# Minibinder variants against a phage gp6-like connector protein

The starting design was a 68-residue helical minibinder set against the phage gp6-like head-tail connector protein from Eubacteriales.

Target sequence: MDKQKVKEYLRVDFDEDDGIIEQMMAAAENYIIAAVGKYDSSNEKANMLFMALVQDLYDNRTLMVTEQQKKRMSYTFGSIILQLQLQYEEVT

Starting design: SERKQRRIRELIERRVDRIGPKARSSLRLLGEIAENDPETGRELARELEEDPNEIVREAGEALREIAQ

Folding the sequences together gives this model.
Amino acid sequence: MDKQKVKEYLRVDFDEDDGIIEQMMAAAENYIIAAVGKYDSSNEKANMLFMALVQDLYDNRTLMVTEQQKKRMSYTFGSIILQLQLQYEEVT
Amino acid sequence: SERKQRRIRELIERRVDRIGPKARSSLRLLGEIAENDPETGRELARELEEDPNEIVREAGEALREIAQ
Repeated sequence: MDKQKVKEYLRVDFDEDDGIIEQMMAAAENYIIAAVGKYDSSNEKANMLFMALVQDLYDNRTLMVTEQQKKRMSYTFGSIILQLQLQYEEVT
Repeated sequence: SERKQRRIRELIERRVDRIGPKARSSLRLLGEIAENDPETGRELARELEEDPNEIVREAGEALREIAQ
């Protein structure tokens, strides 16, 4: 995901937060990999989840996905997470 | 409670019984949400029921039953 597209989504038109935005982007990607198994930047649902996660981290000014935030993210993004998990999991 | 957890598990397994452990855990968590907050559960069900993947649609139907 391109940082400039992320800044457009966040409606940030200054550069002072670039460093922390990059860290939030990395945290979002790591969360998706842990929850889903991979992050496919060509997958539209994965990108929607990524943008929503970065938005949540930026609005709360945090770099850590706490247990409380994981619970909130499950409430907010649970259906997208499940859809991606089912898309990547093999029938057992 | 044990009774609520058993109901959630039964409704999920009736509809989706061949999914991996991550998806099963996620669906059980969504089931807890649907049982404790039926309005949110119905919103989640609506999203899942629109998916082109049959397994995802069946997961949505399970959440809708749990939200009842």

Every structure and binding effect described here was computed, and none was measured.

The binder lay mainly along the target helix spanning S74 to L86. From binder helix 2, L27, L29, L30 and I33 covered target S74, Y75, G78 and L82, while K22 hydrogen-bonded to the target A34 backbone and S26 to target Q85. From helix 3, E47 and L48 met target S79, with L48 also reaching L82 and Q83. Binder I19, A23, I55 and V56 gathered around target L86. In the binder loops, G20 made a backbone hydrogen bond to target E89, and D51 formed a salt bridge with target K45.

## L29F/L48N

L29F/L48N left predicted binding about unchanged, and the starting design remained the parent. On helix 2, phenylalanine rested against target S74 as leucine had. On helix 3, N48 exchanged packing against target S79, L82 and Q83 for a hydrogen bond to S79, which may have offset the lost nonpolar contact.

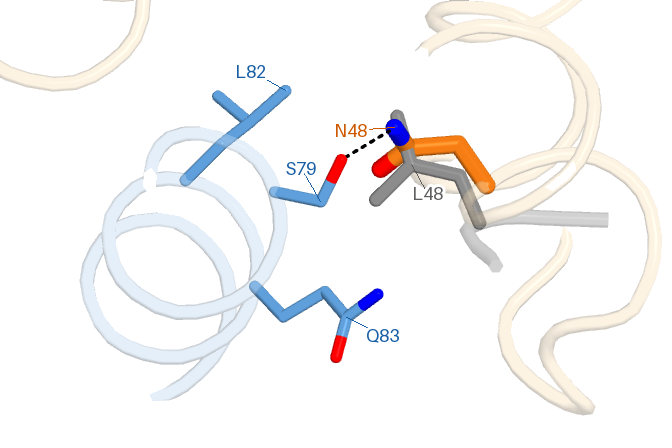
L48N beside target S79, L82 and Q83, with the old side chain gray, the new one orange and target residues blue. These views use one predicted model apiece and draw its polar contacts as dashes; the description keeps to bonds found in a majority of the models.

## G20K/A23N

G20K/A23N underperformed the parent in silico. Loop residue G20 had bonded through its backbone to target E89, and A23 on helix 2 had sat against target L86. The variant could not be placed reliably. A polar amide may suit that leucine surface poorly, or the loop may have missed glycine's flexibility.

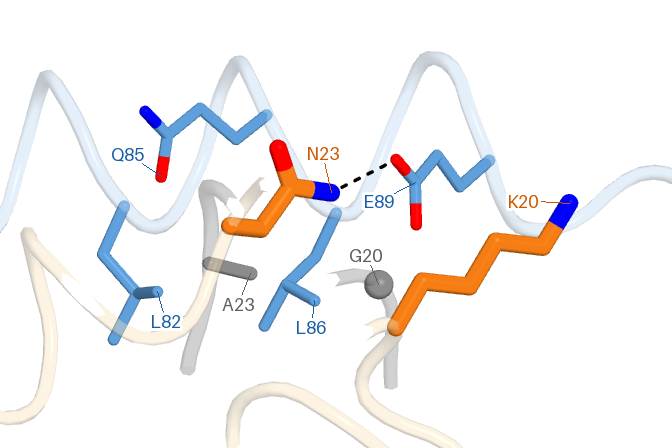
A23N and G20K with target L82, Q85, L86 and E89.

## R18Y/S26Q/V56N

R18Y/S26Q/V56N was predicted to weaken binding greatly, and no dependable model of the complex emerged. In the parent, loop residue R18 only grazed target V91, S26 bonded to target Q85, and V56 on helix 4 lay against target Q83 and L86. Lengthening the serine or making the valine polar could each have disturbed the fit.

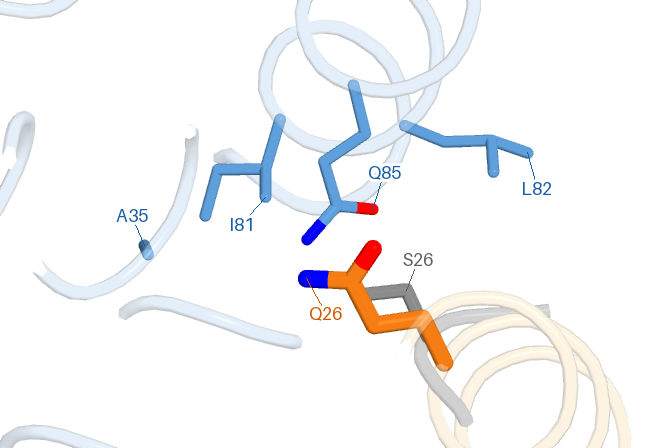
S26Q overlaid on the parent's pose, with target A35, I81, L82 and Q85.

## K22L/I55V

K22L/I55V outperformed the parent by a wide margin in silico and replaced it. On helix 2, L22 gave up lysine's hydrogen bond to the target A34 backbone, packed against target V36, Q85 and E89, and made a backbone hydrogen bond to E89. On helix 4, the smaller V55 still met target L86.

Elsewhere, binder L44 gained contact with target G78, while binder I19 and L29 lost their packing on target L86 and S74, respectively. The new contacts at position 22 offered a plausible explanation, but neither mutation was tested alone.

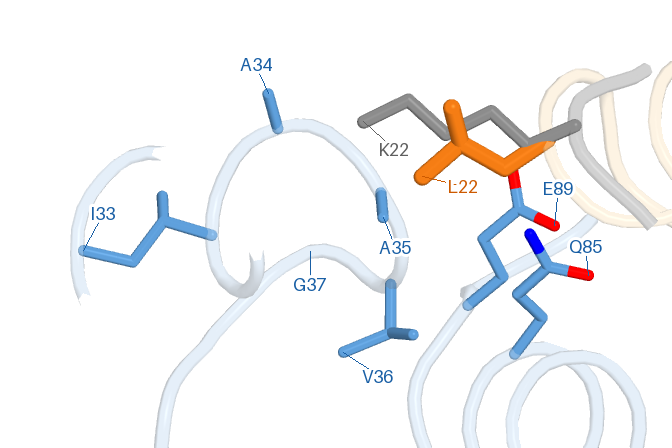
K22L among target A34, V36, Q85 and E89.

## A23R

A23R alone was predicted to diminish binding sharply. The helix 2 alanine had tucked against target L86 while its backbone bonded to target E89. With arginine, the binding arrangement became uncertain, suggesting that a long, charged side chain did not fit where a methyl group had.

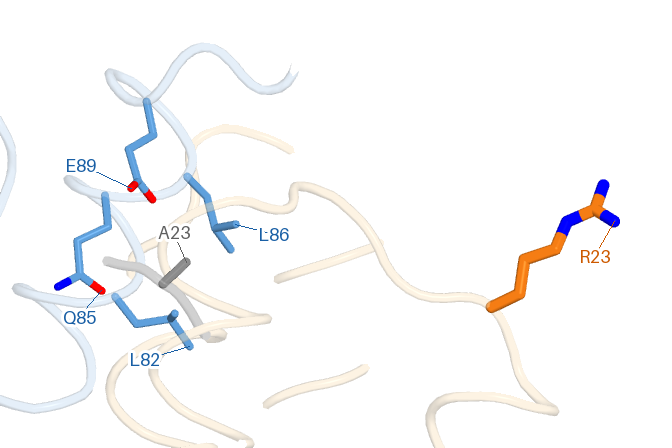
A23R overlaid on the parent's pose, with target L82, Q85, L86 and E89.

## T40I/V55D

Weaker binding was predicted for T40I/V55D. On helix 3, I40 turned a marginal contact with target Y75 into packing, and binder I19 returned to target L86. However, D55 only brushed L86, where valine had packed. Placing a carboxylate beside that hydrophobic side chain may have cost more than the new contacts supplied.

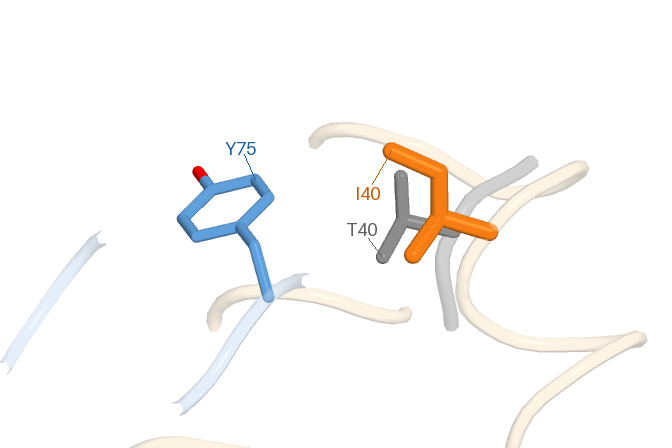
T40I next to target Y75.

## I33E/V56I

I33E/V56I underperformed badly in silico and yielded no trustworthy pose. Binder I33 on helix 2 had leaned on target Y75, and V56 on target Q83 and L86. Glutamate would put a charge against the aromatic ring, and isoleucine would add bulk near L86, so either might have been responsible.

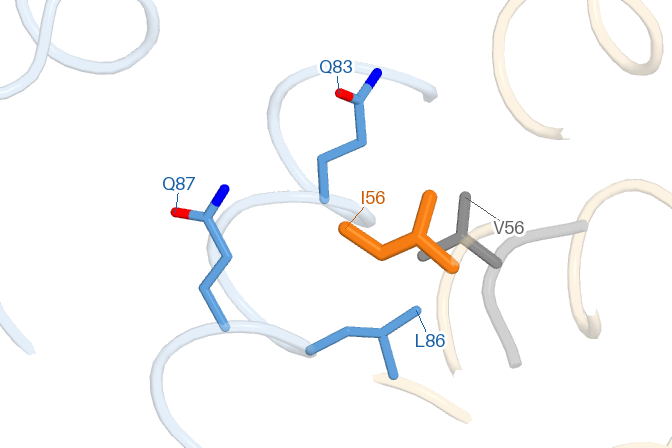
V56I with target Q83, L86 and Q87.

## L22R/V56I

L22R/V56I was predicted to weaken binding substantially. R22 bonded to the target A34 backbone and packed against target A35, V36 and Q85, but lacked leucine's contacts with E89. I56 kept valine's partners, target Q83 and L86.

Binder I19, L29 and L48 picked up contacts, while helix 3 lost packing from L44, E47 and L48 onto target G78, S79 and L82, respectively. The two larger side chains may have shifted how the binder sat.

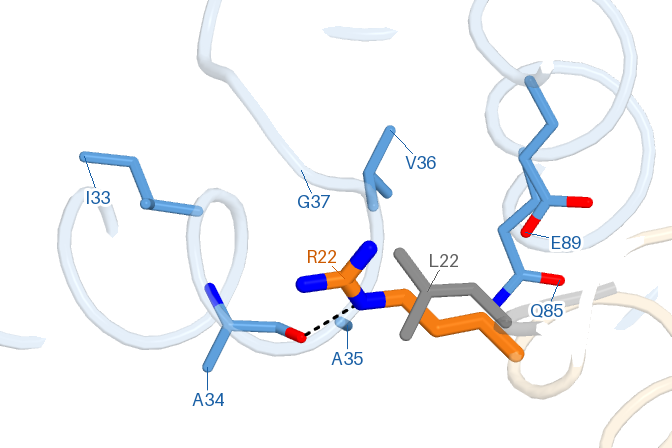
L22R among target A34, A35, V36, Q85 and E89.

## L44H

L44H was predicted to strengthen binding and was carried forward alongside K22L/I55V. On helix 3, leucine had simply rested on target G78 and S79. Histidine kept that packing, extended it to target F77, and hydrogen-bonded to the backbone of target Y75 and S79, with a further bond to S79. Its flat ring can both donate and accept hydrogen bonds, which probably suited a stretch where small residues leave the target backbone accessible.

Binder D37 and D51 also gained hydrogen bonds to target Y75 and Q83, respectively. Binder E47 lost its bond to target S79, and V55 its packing on target L86.

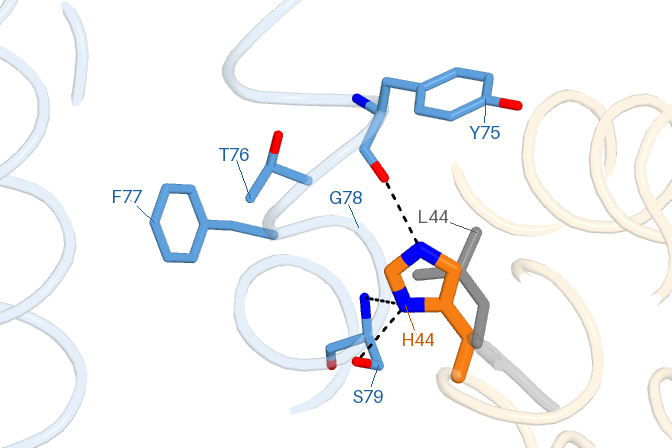
L44H against target Y75, T76, F77, G78 and S79.

## V16S/R18P/D37P

In silico, V16S/R18P/D37P greatly underperformed the new parent. All three were loop positions: V16 and R18 had lightly touched target V91, R18 also grazed target L86, and D37 had packed against and bonded to target Y75. The variant's placement was unresolved. Proline cannot supply aspartate's side-chain hydrogen bonds, and two prolines may also have distorted the loops.

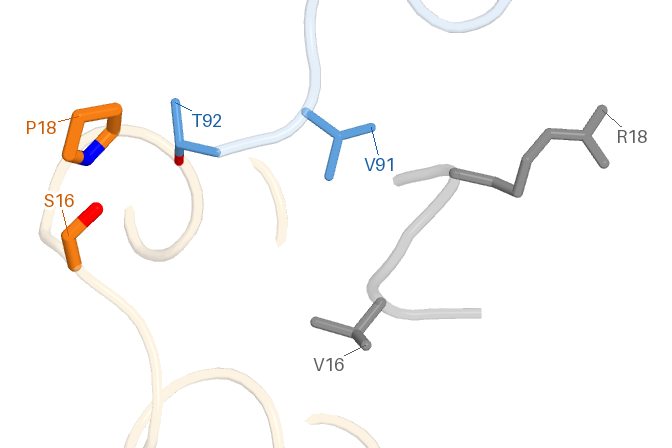
R18P and V16S overlaid on the parent's pose, near target V91 and T92.

## A23M/L30H/H44L

A23M/L30H/H44L was predicted to diminish binding severely. No reliable complex was obtained, leaving only the parent's contacts as a guide. The mutations enlarged A23 beside target L86, put a polar ring where L30 on helix 2 had covered target G78 and L82, and removed the histidine that bonded to target Y75 and S79. Any of these could have contributed.

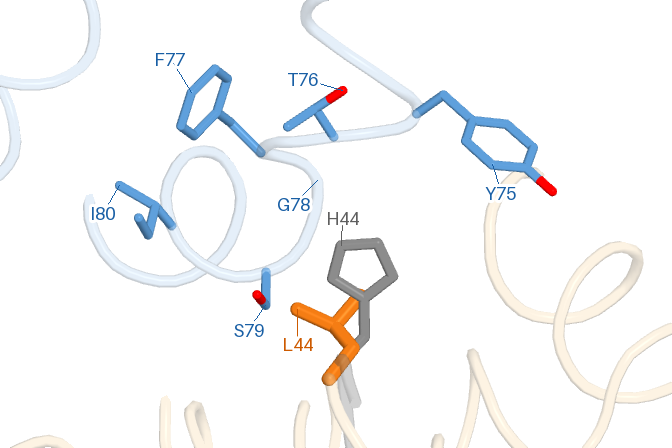
H44L overlaid on the parent's pose, with target Y75 through I80.

## P21D/I33P/E47N

Much weaker binding was predicted for P21D/I33P/E47N, which had no convincing docked arrangement. P21 on helix 2 had scarcely reached target E89, whereas binder I33 had packed on target Y75 and E47 on target S79 and Q83. Proline at position 33 may have disrupted helix 2, and the shorter N47 may have reached less far from helix 3.

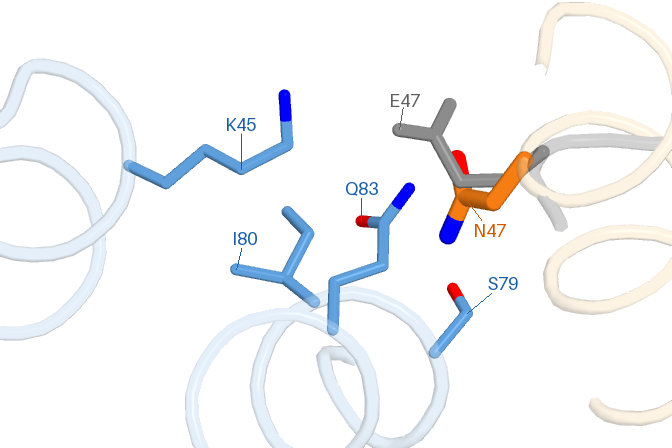
E47N overlaid on the parent's pose, with target K45, S79, I80 and Q83.

## T40I/H44N

T40I/H44N underperformed heavily in silico. T40 had packed on target Y75 in this parent, but I40 held no consistent contact. N44 retained only packing on target S79, with none of histidine's hydrogen bonds. Binder L22, D37 and E47 also lost packing, although G20 regained its backbone bond to target E89. Polarity alone seemed insufficient at position 44, though T40I may have shared the blame.

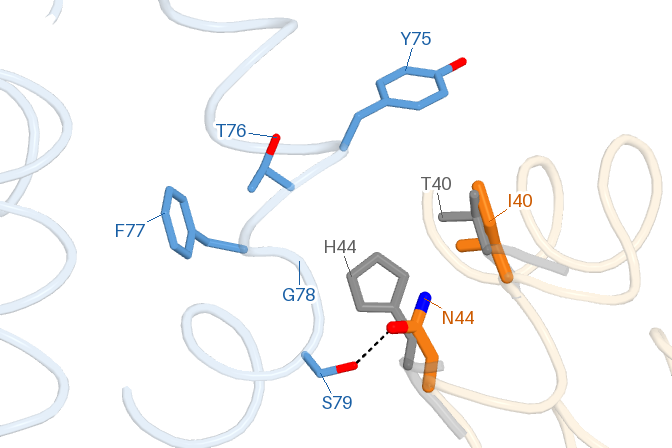
H44N and T40I with target Y75 through S79.

## H44I

On its own, H44I was predicted to weaken binding greatly. The variant could not be positioned with confidence. Isoleucine has no side-chain groups to replace histidine's bonds to target Y75 and S79, and its branching close to the backbone may fit poorly against target F77 and G78.

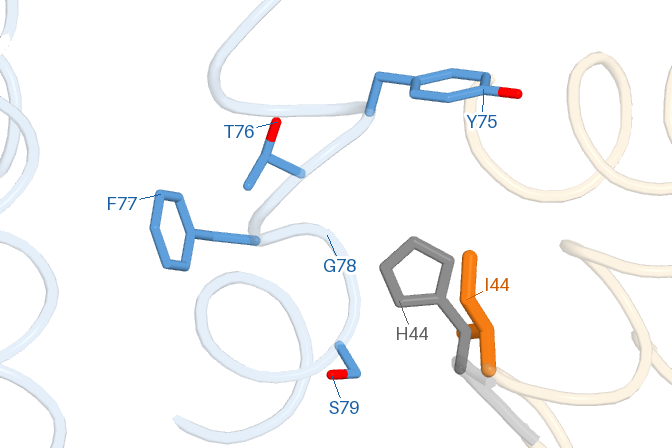
H44I beside target Y75, T76, F77, G78 and S79.

## L22R/H44I

L22R/H44I underperformed the parent by a large margin in silico. R22 bonded to the target A34 backbone, packed on target V36, G37 and Q85, and kept the backbone bond to E89. I44 made only glancing contact with target Y75 and S79, and binder D51 lost its bond to target Q83. New contacts from binder G20, I33 and E47 did not appear to compensate. Given the result for H44I alone, losing histidine could have accounted for the decline.

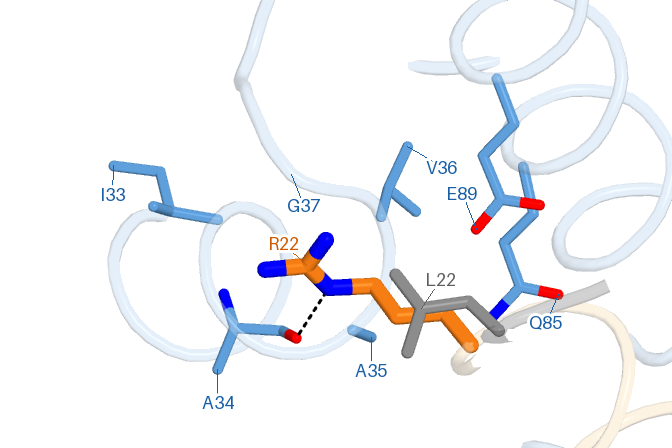
L22R with target A34, V36, G37, Q85 and E89.

## G20Y

G20Y was predicted to diminish binding. The loop glycine had only skimmed target E89 and V91. Tyrosine packed against E89, but the backbone hydrogen bond from binder A23 to that residue disappeared. The added surface may have come at the expense of a favorable backbone arrangement leading into helix 2.

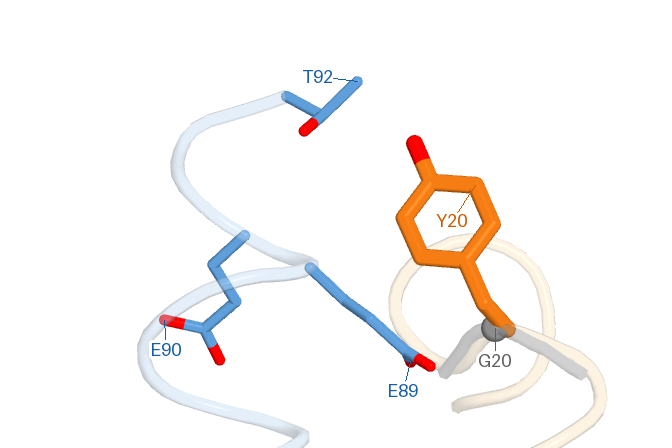
G20Y near target E89, E90 and T92.

## A23L

A23L underperformed in silico. Leucine reached target L82 as well as L86, but alanine's backbone bond to target E89 was lost. Neighboring binder L22 also lost its packing on target Q85 and E89 and its own backbone bond to E89, while binder L29 and E47 gained contacts farther away. Extra bulk probably pushed this end of helix 2 out of place, consistent with the setbacks in every variant that enlarged A23.

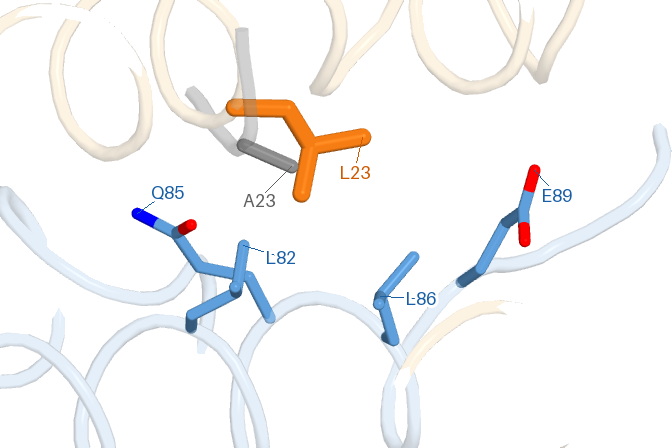
A23L against target L82, Q85, L86 and E89.

## L22K/V55I/V56P

L22K/V55I/V56P was predicted to boost binding and became the parent. The restored K22 bonded to the target A34 backbone while keeping the packing on target Q85 and E89 and the backbone bond to E89, though not leucine's contact with V36. The restored I55 packed on target L86, which V55 had hardly reached, and P56 maintained valine's contact there. Binder I19, S26 and E47 gained packing on target L86, L82 and I80, respectively.

Proline is often well tolerated near the start of a helix and may have steadied helix 4, but its effect was not separated from those of the two reversions.

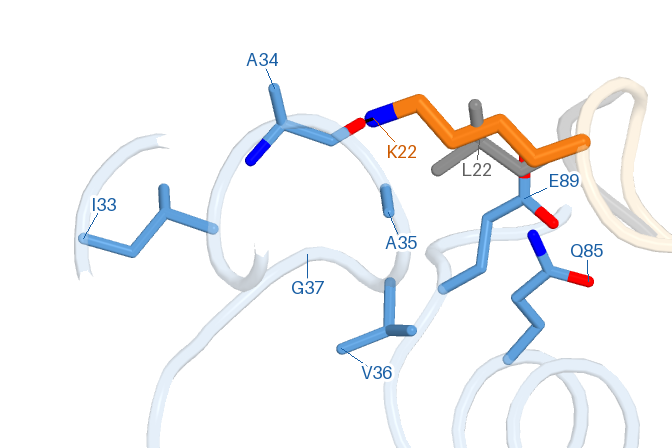
L22K among target A34, V36, Q85 and E89.

## The resulting design: L44H/V56P

The last variant was the best overall and far outperformed the starting design in silico. With positions 22 and 55 back to their original residues, it differed from the start only by L44H/V56P, and its interface was modelled with confidence.

Final sequence: SERKQRRIRELIERRVDRIGPKARSSLRLLGEIAENDPETGREHARELEEDPNEIPREAGEALREIAQ

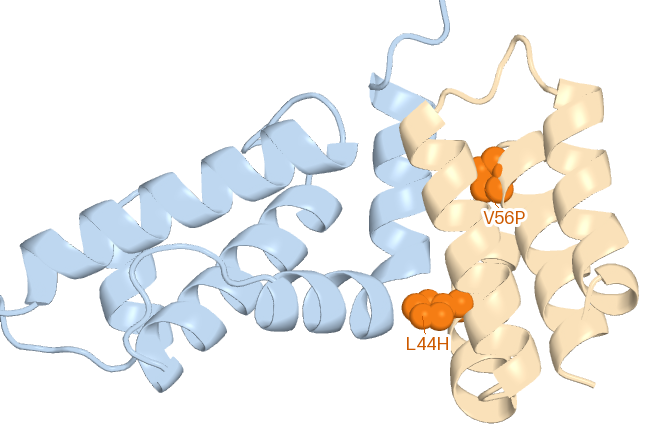
The whole final complex, with the target pale blue, the binder pale orange and the side chains changed by L44H/V56P as orange spheres.

## What this target wants from a binder

The predictions favored a binder that followed the target helix from S74 to L86 with nonpolar packing and well-placed hydrogen bonds. The clearest preference was for histidine at binder position 44, packed against target F77, G78 and S79 and bonded to Y75 and S79. It outperformed both leucine and isoleucine in direct computed comparisons.

In the favored design, binder I19, A23, I55 and P56 enclosed target L86, binder L27, L30 and L48 covered target L82, and binder I33, D37 and T40 met target Y75. Polar side chains completed the interface: binder S26 bonded to target Q85, D37 to target Y75, and E47 and D51 to target Q83, with E47 also pairing with target K45. At binder position 22, leucine and lysine each appeared in an improved variant, both times with a backbone bond to target E89.

The predictions also favored keeping binder G20 and A23 small, since larger residues lowered predicted binding even when they added contacts. Arginine at binder position 22, polar residues at 55 or 56, isoleucine at 56, and glutamate or proline at 33 appeared only in underperforming combinations, so the case for avoiding each was less certain.